# Side-chain replacements in a minibinder against a Blastococcus HipA-domain protein

The target was a HipA N-terminal subdomain 1 domain-containing protein from Blastococcus.

Target sequence: MGLFRKFSYSDGRWSTGGPTAVPFLLLDVHDSGFATVDYRMADASGGRFFLRYEPRFYFDDPDAADPVDAPAEAEGFTRWAREATGAELDPDDVLRLMASPTGAPPQDEVVELTVERMNELAGLPPLEWPTDPHAYAG

Starting binder: RVRMSAAQARRILAYARERYGDRVRVVPGEDDRTVTISLVDEDGRVRRSVEVELPPGDTAAELEDDDVEPDDKARILFHYLLR

Co-folded model of the target and the binder:
């Protein structure tokens, strides 16, 4: 059974509550299989992408959910990171971090590993993953 | 609103009912091709919901069929849509 947990990053720290300020990042881990990343800058702009696997490929019809514009979201996340942490990211590195647009098999065994690489790349502090079994019960 | 077949929705509901029982609510829309699936908390308040649009040829009544087994996709999609 995998991890189901939401985290938010604002004001230089991760928390399990909602964000308290802009810029912020919301990270929603689903069953250790994929994560949703929502980013928001101070000017209210932002976007959304996925780590490890894009969930629309779980549907019988991939058009069940809106596709991610991966180049646009990679550029957006680069701007978010500069604003939030001061990190200077190459959008191509963000693209390589993001879930495959074709649904190709993921490299990481669990999405937590992908999140750790994202945090290192973007200058975010490491997350402390829950040890409580109830976080993994769903 | 998401679009999915009645067959896939039934598998998601099979998982949901197995795990959450009466906390899963299914409310048909005004036409027979839309349905709202909700998860309520222990207080009866809607925690999360999703409106499902079925393709031509499928109907909301097909979601009442409970003789399907859930699969791993159903579990994952349930938690994506309703967690």
């Amino acid at each position: 059974m995998g991890l189901f947990r939401k985290f938010s990053y604002s004001d230089g720290r991760w928390s399990t509550g909602g964000p308290t300020a802009v810029p912020f990042l919301l990270l929603d881990v689903h069953d250790s299989g994929f994560a949703t990343v929502d980013y928001r800058m101070a000017d209210a702009s932002g976007g959304r992408f996925f780590l490890r696997y894009e969930p629309r490929f779980y549907f019988d019809d991939p058009d069940a959910a809106d596709p991610v514009d991966a180049p646009a979201e990679a550029e957006g996340f680069t701007r978010w990171a500069r604003e939030a942490t001061g990190a200077e990211l190459d959008p191509d590195d963000v693209l390589r971090l993001m879930a495959s647009p074709t649904g190709a098999p993921p490299q990481d065994e669990v999405v937590e590993l992908t999140v750790e690489r994202m945090n290192e790349l973007a200058g975010l502090p490491p997350l402390e993953w829950p040890t409580d079994p109830h976080a993994y019960a769903g | 609103r998401v679009r999915m077949s009645a067959a896939q929705a039934r598998r998601i509901l099979a998982y949901a009912r197995e795990r959450y029982g009466d906390r899963v609510r299914v409310v048909p829309g005004e036409d027979d091709r839309t349905v709202t699936i909700s998860l309520v908390d222990e207080d009866g308040r809607v925690r999360r919901s999703v409106e499902v649009e079925l393709p031509p040829g499928d109907t909301a009544a097909e979601l009442e069929d409970d003789d399907v087994e859930p699969d791993d996709k159903a579990r994952i999609l349930f938690h994506y849509l309703l967690r």

Nothing was measured at the bench: every structure and outcome came from computational prediction.

## Pro55 to Ala and Asp72 to Glu

Neither the binder's Pro55, in a loop, nor its Asp72, in helix 3, had a steady hold on the target. Introducing Ala and Glu, respectively, greatly raised the predicted affinity, and this design became the parent sequence.

Ala55 made no lasting contact, but Glu72 formed a salt bridge with target Arg52 and both hydrogen-bonded to and lay against target Tyr53. The binder shifted, pairing its Arg3, Ser5 and Arg19 with target Asp61, Asp60 and Asp31. Glutamate's extra methylene probably brought the carboxylate within reach, though the loop replacement may also have contributed.

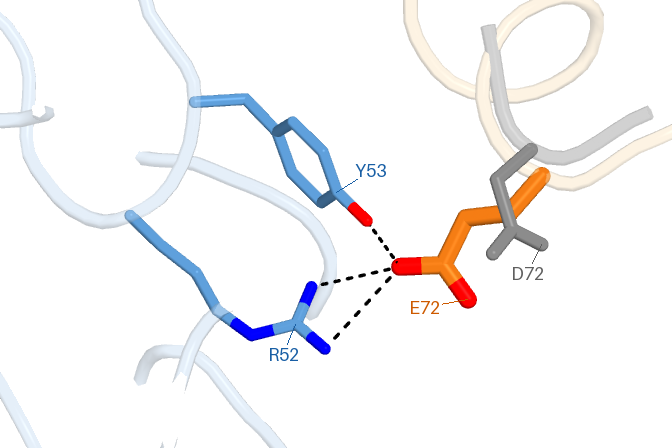
Asp72 to Glu, with the old side chain gray, the new one orange, and target Arg52 and Tyr53 blue. Here and below, any dashes link polar atoms that lie close in one sampled model; the description keeps to bonds found in a majority of the models.

## Arg48 to Ile and Arg75 to Lys

Binder Arg48, in strand 4, grazed target Gly138, while Arg75, in helix 3, held the carboxylate and backbone of target Asp31. In predicted binding, Ile48 with Lys75 was far inferior to the parent sequence, which was retained.

Ile48 lost contact, but Lys75 kept both links to Asp31, so the contacts did not readily explain the drop.

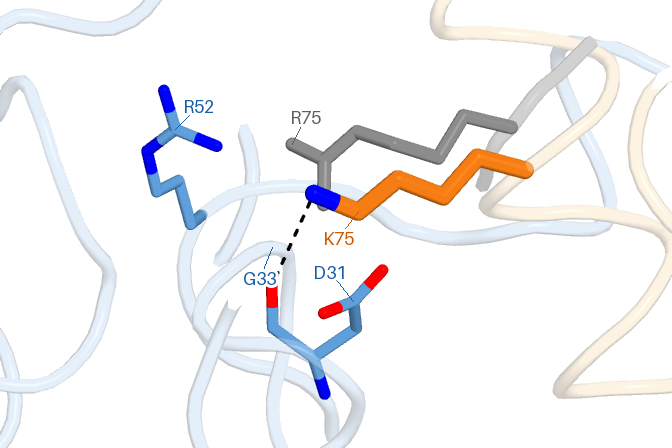
Arg75 to Lys, with target Asp31, Gly33 and Arg52.

## Gln8 to Lys and Leu81 to Ser

Gln8, in binder helix 1, hydrogen-bonded to the backbone of target Tyr58 and Asp60. Both it and Leu81, in helix 3, rested against target Phe59. Relative to the parent sequence, Lys8 with Ser81 greatly weakened the modelled association.

No reliable pose emerged. Lysine probably could not reproduce the amide's hydrogen bonds, and serine would offer Phe59 little nonpolar surface.

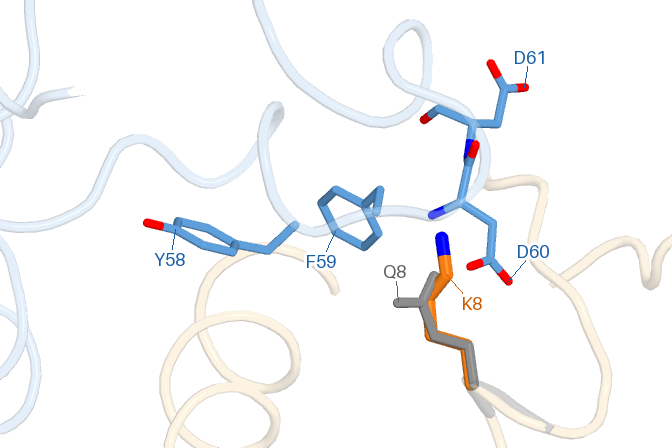
Gln8 to Lys, with target Tyr58, Phe59 and Asp60.

## Gln8 to Met and Tyr80 to Phe

This design changed the backbone-binding Gln8 together with Tyr80, which sat in helix 3 among target Phe34, Phe50, Pro55, Phe59 and Ala65 and hydrogen-bonded to the backbone of target Asp66. With Met8 and Phe80, the complex was predicted to form much less readily.

The binder could not be placed with confidence. Both replacements removed hydrogen-bonding groups that may have helped fix its orientation.

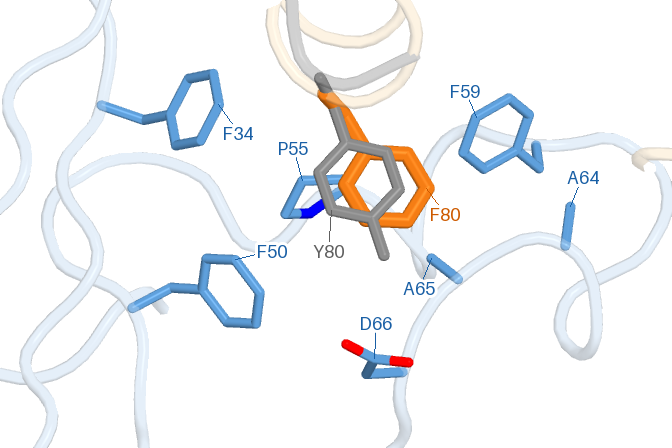
Tyr80 to Phe, with target Phe34, Phe50, Pro55, Phe59 and Asp66.

## Arg47 to Leu and Tyr80 to Phe

Binder Arg47, in strand 4, only brushed target Gly138, whereas Tyr80 occupied the target's aromatic patch. Introducing Leu47 and Phe80 sharply lowered the computed affinity.

Leu47 found no stable partner. Phe80 kept the ring's packing but lost the hydrogen bond to target Asp66. That suggested a role for the hydroxyl, although the loss of Arg47 could also have mattered.

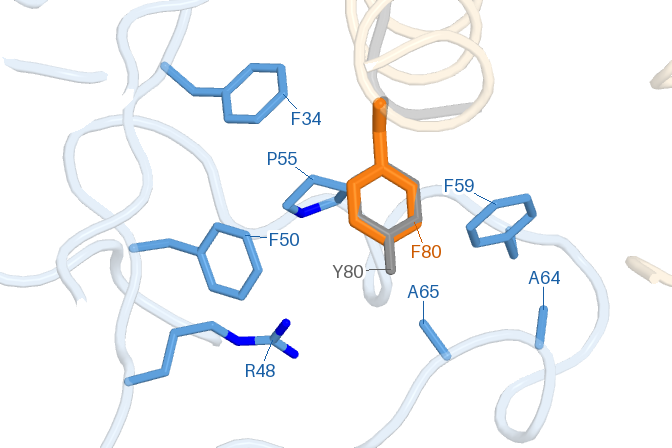
Tyr80 to Phe, with target Phe34, Phe50, Pro55, Phe59 and Ala65.

## Glu72 to Leu and Ile76 to Tyr

Binder Glu72 engaged target Arg52 and Tyr53, and Ile76, one helical turn along, nestled against target Gly33, Phe34 and Tyr53. Leu72 with Tyr76 left the design far below the parent sequence in expected binding.

There was no trustworthy pose to inspect. Leucine could not have kept the salt bridge, and tyrosine may have been too bulky for the isoleucine's place.

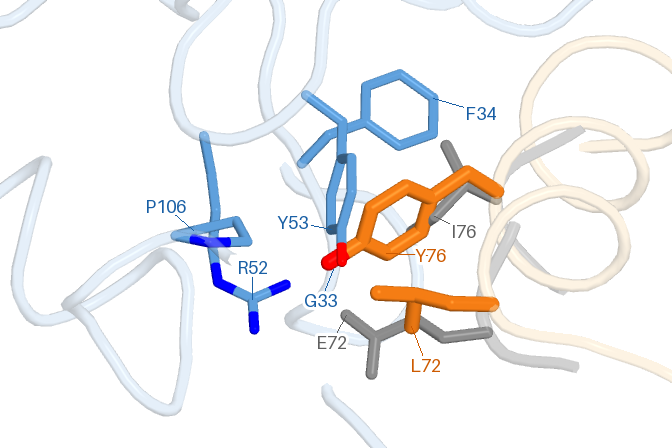
Ile76 to Tyr and Glu72 to Leu, with target Gly33, Phe34, Arg52 and Tyr53.

## Arg3 to Asn and Gln8 to Asn

Arg3, in binder strand 1, formed a salt bridge with target Asp61, next to the backbone held by binder Gln8. Compared with the parent sequence, asparagine at both positions substantially weakened the predicted association.

Asn3 merely skimmed target Ala64. Asn8 hydrogen-bonded to target Asp60 but gave up the backbone bonds and packing. Its amide was probably a methylene too short, a cost that could not be separated from the missing salt bridge.

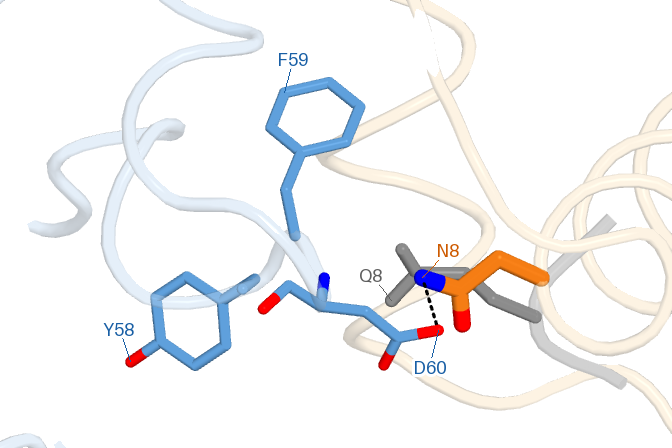
Gln8 to Asn, with target Tyr58, Phe59 and Asp60.

## Arg48 to His and Ile76 to Phe

Binder Arg48 lay at the fringe by target Gly138, and Ile76 fitted against target Gly33, Phe34 and Tyr53. With His48 and Phe76, the complex was expected to form far less readily.

His48 had no persistent contact. Phe76 left Tyr53 and reached target Asp31 and Tyr58, while the salt bridges from binder Arg3, Arg19 and Glu72 disappeared. The larger ring may have won its new packing at their expense.

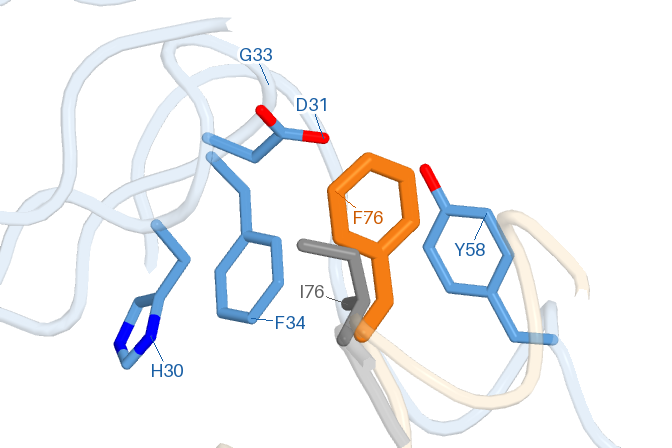
Ile76 to Phe, with target Asp31, Gly33, Phe34 and Tyr58.

## Val2 to Ile and Leu77 to Ala

Val2, in binder strand 1, touched target Ala64, and Leu77, in helix 3, spanned target Pro55, Tyr58 and Phe59. Introducing Ile2 and Ala77 lowered the predicted affinity.

Ile2 still met Ala64, but Ala77 reached only Phe59, and binder Glu72 lost its salt bridge. The likelier cause was alanine leaving a hydrophobic surface poorly covered.

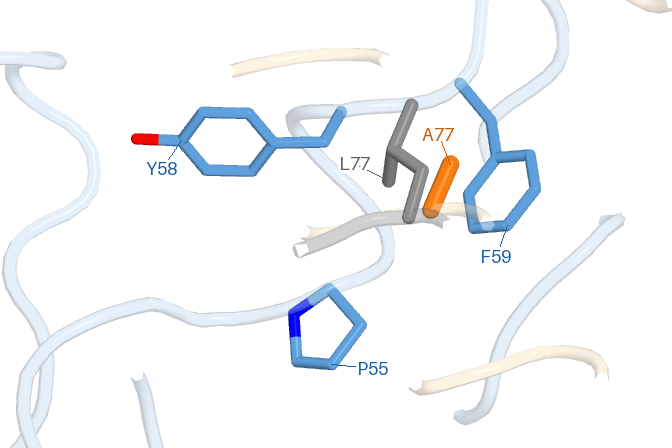
Leu77 to Ala, with target Pro55, Tyr58 and Phe59.

## Glu72 to Leu and Leu81 to Val

Binder Glu72 made polar links to target Arg52 and Tyr53, and Leu81 leaned on target Phe59. In modelled binding, Leu72 with Val81 was much inferior to the parent sequence.

Leu72 still lay against Tyr53, without the salt bridge or hydrogen bond. Val81 kept Phe59, although binder Met4 lost it. Packing alone seemed insufficient at position 72, but the shorter valine may have shared the blame.

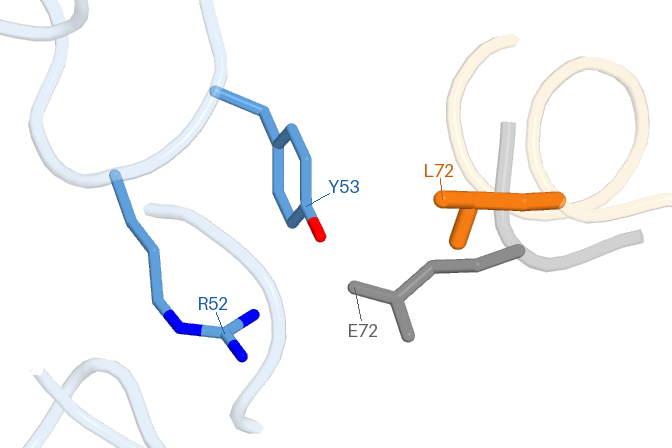
Glu72 to Leu, with target Arg52 and Tyr53.

## Lys73 to Gln and Arg75 to His

In binder helix 3, Lys73 lay against target Tyr58 and Arg75 gripped target Asp31. Relative to the parent sequence, Gln73 with His75 severely weakened the computed association.

Gln73 preserved the Tyr58 contact, but His75 left Asp31 and only grazed target Gly2 and Phe4. The binder moved, its Arg3 and Ser5 losing their acidic partners. Histidine, short and mostly neutral, was probably a poor match for the aspartate.

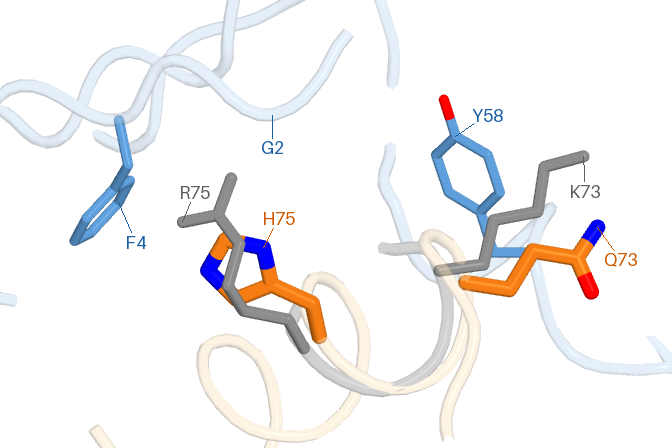
Arg75 to His and Lys73 to Gln, with target Gly2, Phe4 and Tyr58.

## Arg1 to Glu and Val2 to Ile

At the binder's N terminus, Arg1 had no consistent partner and Val2 rested on target Ala64. With Glu1 and Ile2, the complex was predicted to form more readily. This design, still carrying Ala55 and Glu72, became the parent sequence.

Glu1 likewise had no steady contact and Ile2 stayed on Ala64, so the contacts gave no clear explanation. Fuller packing or the altered terminal charge may have helped.

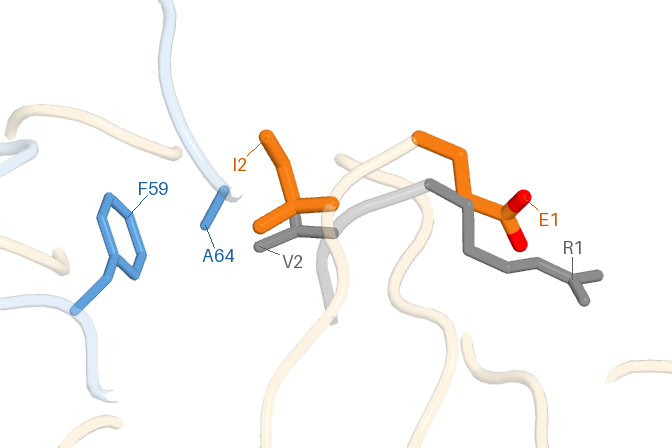
Val2 to Ile and Arg1 to Glu, with target Phe59 and Ala64.

## Arg75 to Ala and Leu77 to Ile

Binder Arg75 still held target Asp31, and Leu77 covered target Pro55, Tyr58 and Phe59. Introducing Ala75 and Ile77 greatly lowered the expected affinity, so the new parent sequence stood.

Ala75 made no lasting contact, Ile77 lost Pro55, and the salt bridges of binder Arg19 and Glu72 went too. Removing the arginine plausibly loosened the polar network, while isoleucine's earlier branching may have fitted less well.

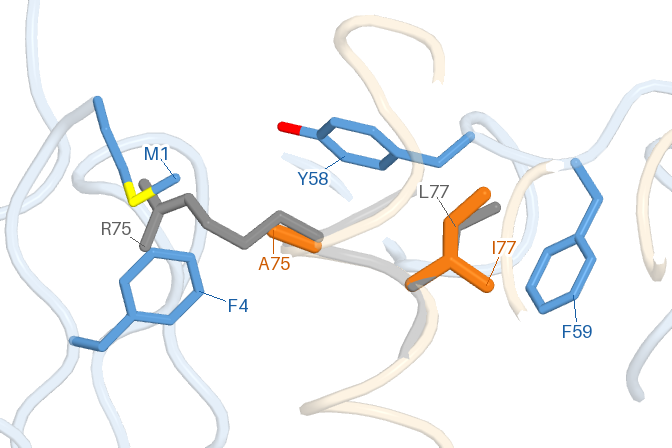
Leu77 to Ile and Arg75 to Ala, with target Met1, Phe4, Tyr58 and Phe59.

## Arg47 to Asp and Arg75 to Lys

In this parent sequence, binder Arg47 hydrogen-bonded to the backbone of target Gly138, while Arg75 paired with target Asp31. Asp47 with Lys75 made the design far inferior in predicted binding.

Asp47 lost Gly138. Lys75 kept Asp31, but binder Arg19 lost its salt bridge there. Both lysine designs fared poorly, hinting that the guanidinium mattered beyond its charge, though each also removed an arginine from strand 4.

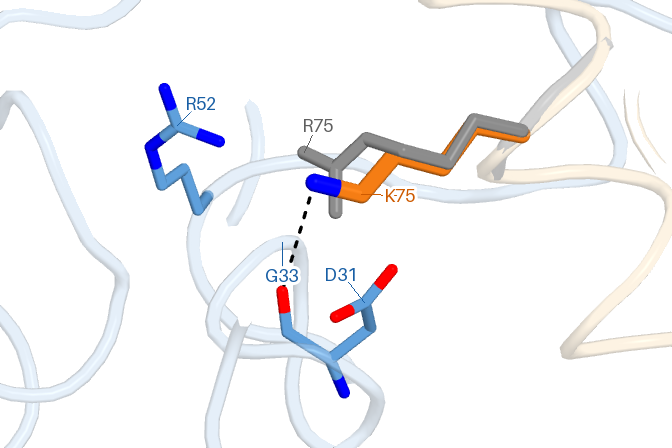
Arg75 to Lys, with target Asp31, Gly33 and Arg52.

## Met4 to Leu and His79 to Lys

Met4, in binder strand 1, lightly touched target Phe59. His79, in helix 3, sat against target Phe4 and Asp31 and hydrogen-bonded to the latter. Against the parent sequence, Leu4 with Lys79 greatly weakened the modelled association.

The binder's placement was too uncertain to show contacts. A flexible lysine may have been unable to combine ring packing and hydrogen bonding as histidine did.

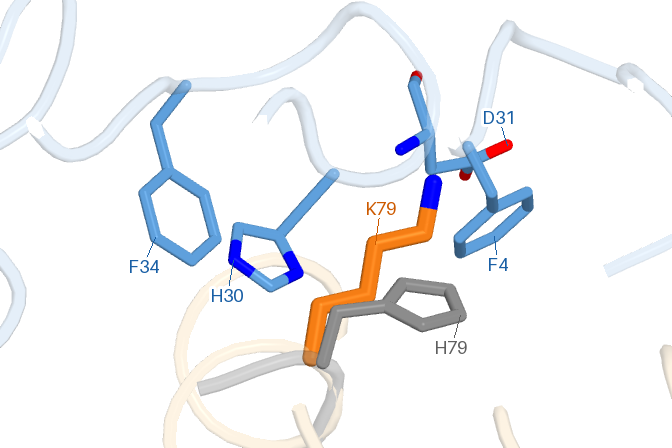
His79 to Lys, with target Phe4, His30, Asp31 and Phe34.

## Glu72 to Lys and Tyr80 to Phe

Binder Glu72 paired with target Arg52 and Tyr53, and Tyr80 filled the aromatic patch, now without a steady bond to target Asp66. With Lys72 and Phe80, the complex was computed to form much less readily.

The pose changed. Lys72 only brushed target Asp31, and Phe80 traded target Phe59 and Ala65 for His30. Repulsion between the lysine and Arg52 was a likely contributor.

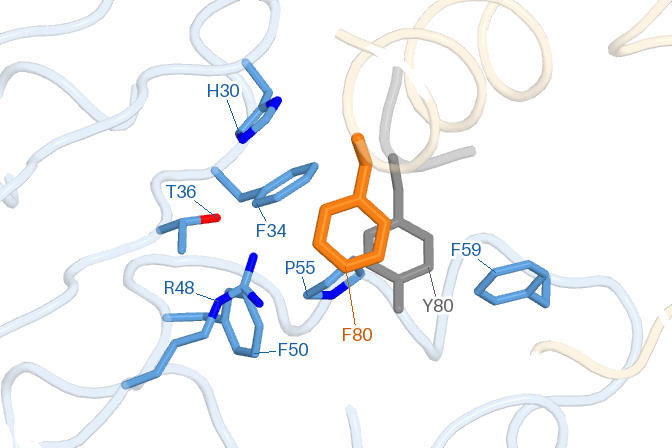
Tyr80 to Phe, with target His30, Phe34, Phe50 and Pro55.

## Arg19 to Lys and Arg83 to Ile

Arg19, in binder helix 1, lay on target Met1 and Phe4 and formed a salt bridge with target Asp31. The binder's terminal Arg83 sat near the like-charged target Arg48. Introducing Lys19 and Ile83 lowered the predicted affinity.

Ile83 made a backbone hydrogen bond with target Lys6, but Lys19 disengaged, and the binder shifted, costing its Gln8 the bond to target Tyr58. Those losses apparently outweighed any relief of repulsion.

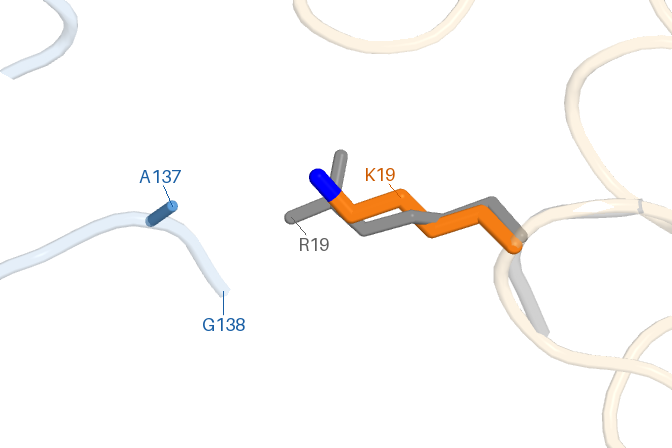
Arg19 to Lys, with target Ala137 and Gly138.

## Leu77 to Ile and Tyr80 to Phe

Binder Leu77 and Tyr80 shared target Pro55 and Phe59 within the hydrophobic patch. Relative to the parent sequence, Ile77 with Phe80 sharply weakened the predicted association.

Ile77 lost Pro55, Phe80 lost target Phe59 and Ala65, and the displaced binder gave up the salt bridges of its Arg3, Arg19 and Glu72. Exact shape here, beyond hydrophobicity, seemed to position the surrounding charges.

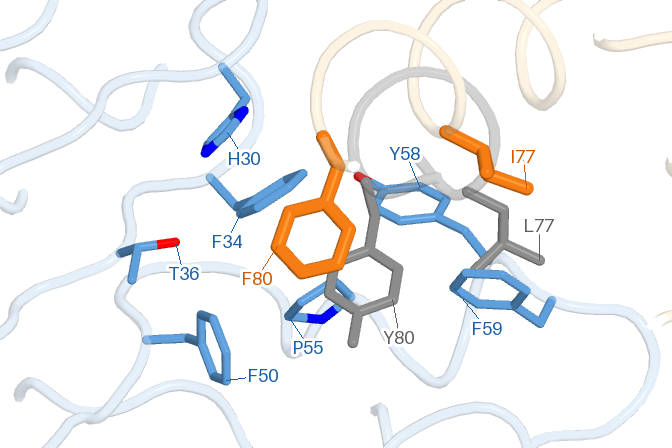
Tyr80 to Phe and Leu77 to Ile, with target Phe34, Phe50, Pro55, Tyr58 and Phe59.

## The final design and what the target favors

The best design carried Arg1 to Glu, Val2 to Ile, Pro55 to Ala and Asp72 to Glu. Its interface was confidently modelled, and its predicted binding was far better than the starting binder's.

Final binder: EIRMSAAQARRILAYARERYGDRVRVVPGEDDRTVTISLVDEDGRVRRSVEVELAPGDTAAELEDDDVEPDEKARILFHYLLR

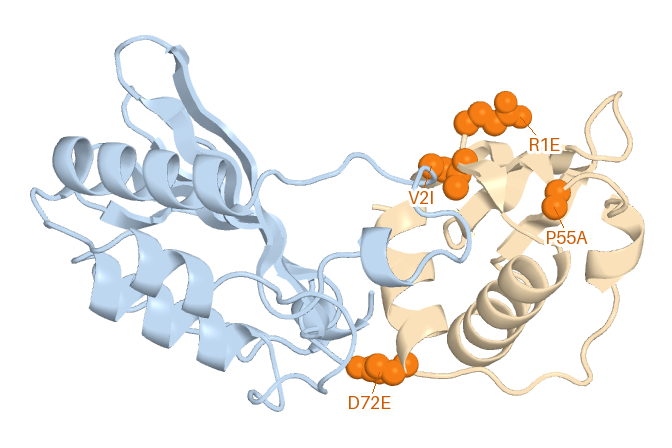
The final complex, with the target pale blue, the binder pale orange and the replaced side chains as orange spheres.

Because replacements came in pairs, preferences at single positions remain inferences. The predictions favored a binder whose helix 3 covered the target's aromatic patch with Ile76, Leu77, Tyr80 and Leu81. Around that core, they favored a long acidic side chain at 72 for target Arg52 and Tyr53; Arg19, Arg75 and His79 around target Asp31; and Gln8 and Arg3 for the target stretch from Tyr58 to Asp61.

They disfavored designs with aromatic bulk at binder position 76, smaller or differently branched residues at 77 and 81, phenylalanine at 80, a nonpolar or positive residue at 72, or substitutes for Gln8 and Arg75. Above all, they favored side chains with the reach and shape to keep the hydrophobic core and its neighboring salt bridges engaged together.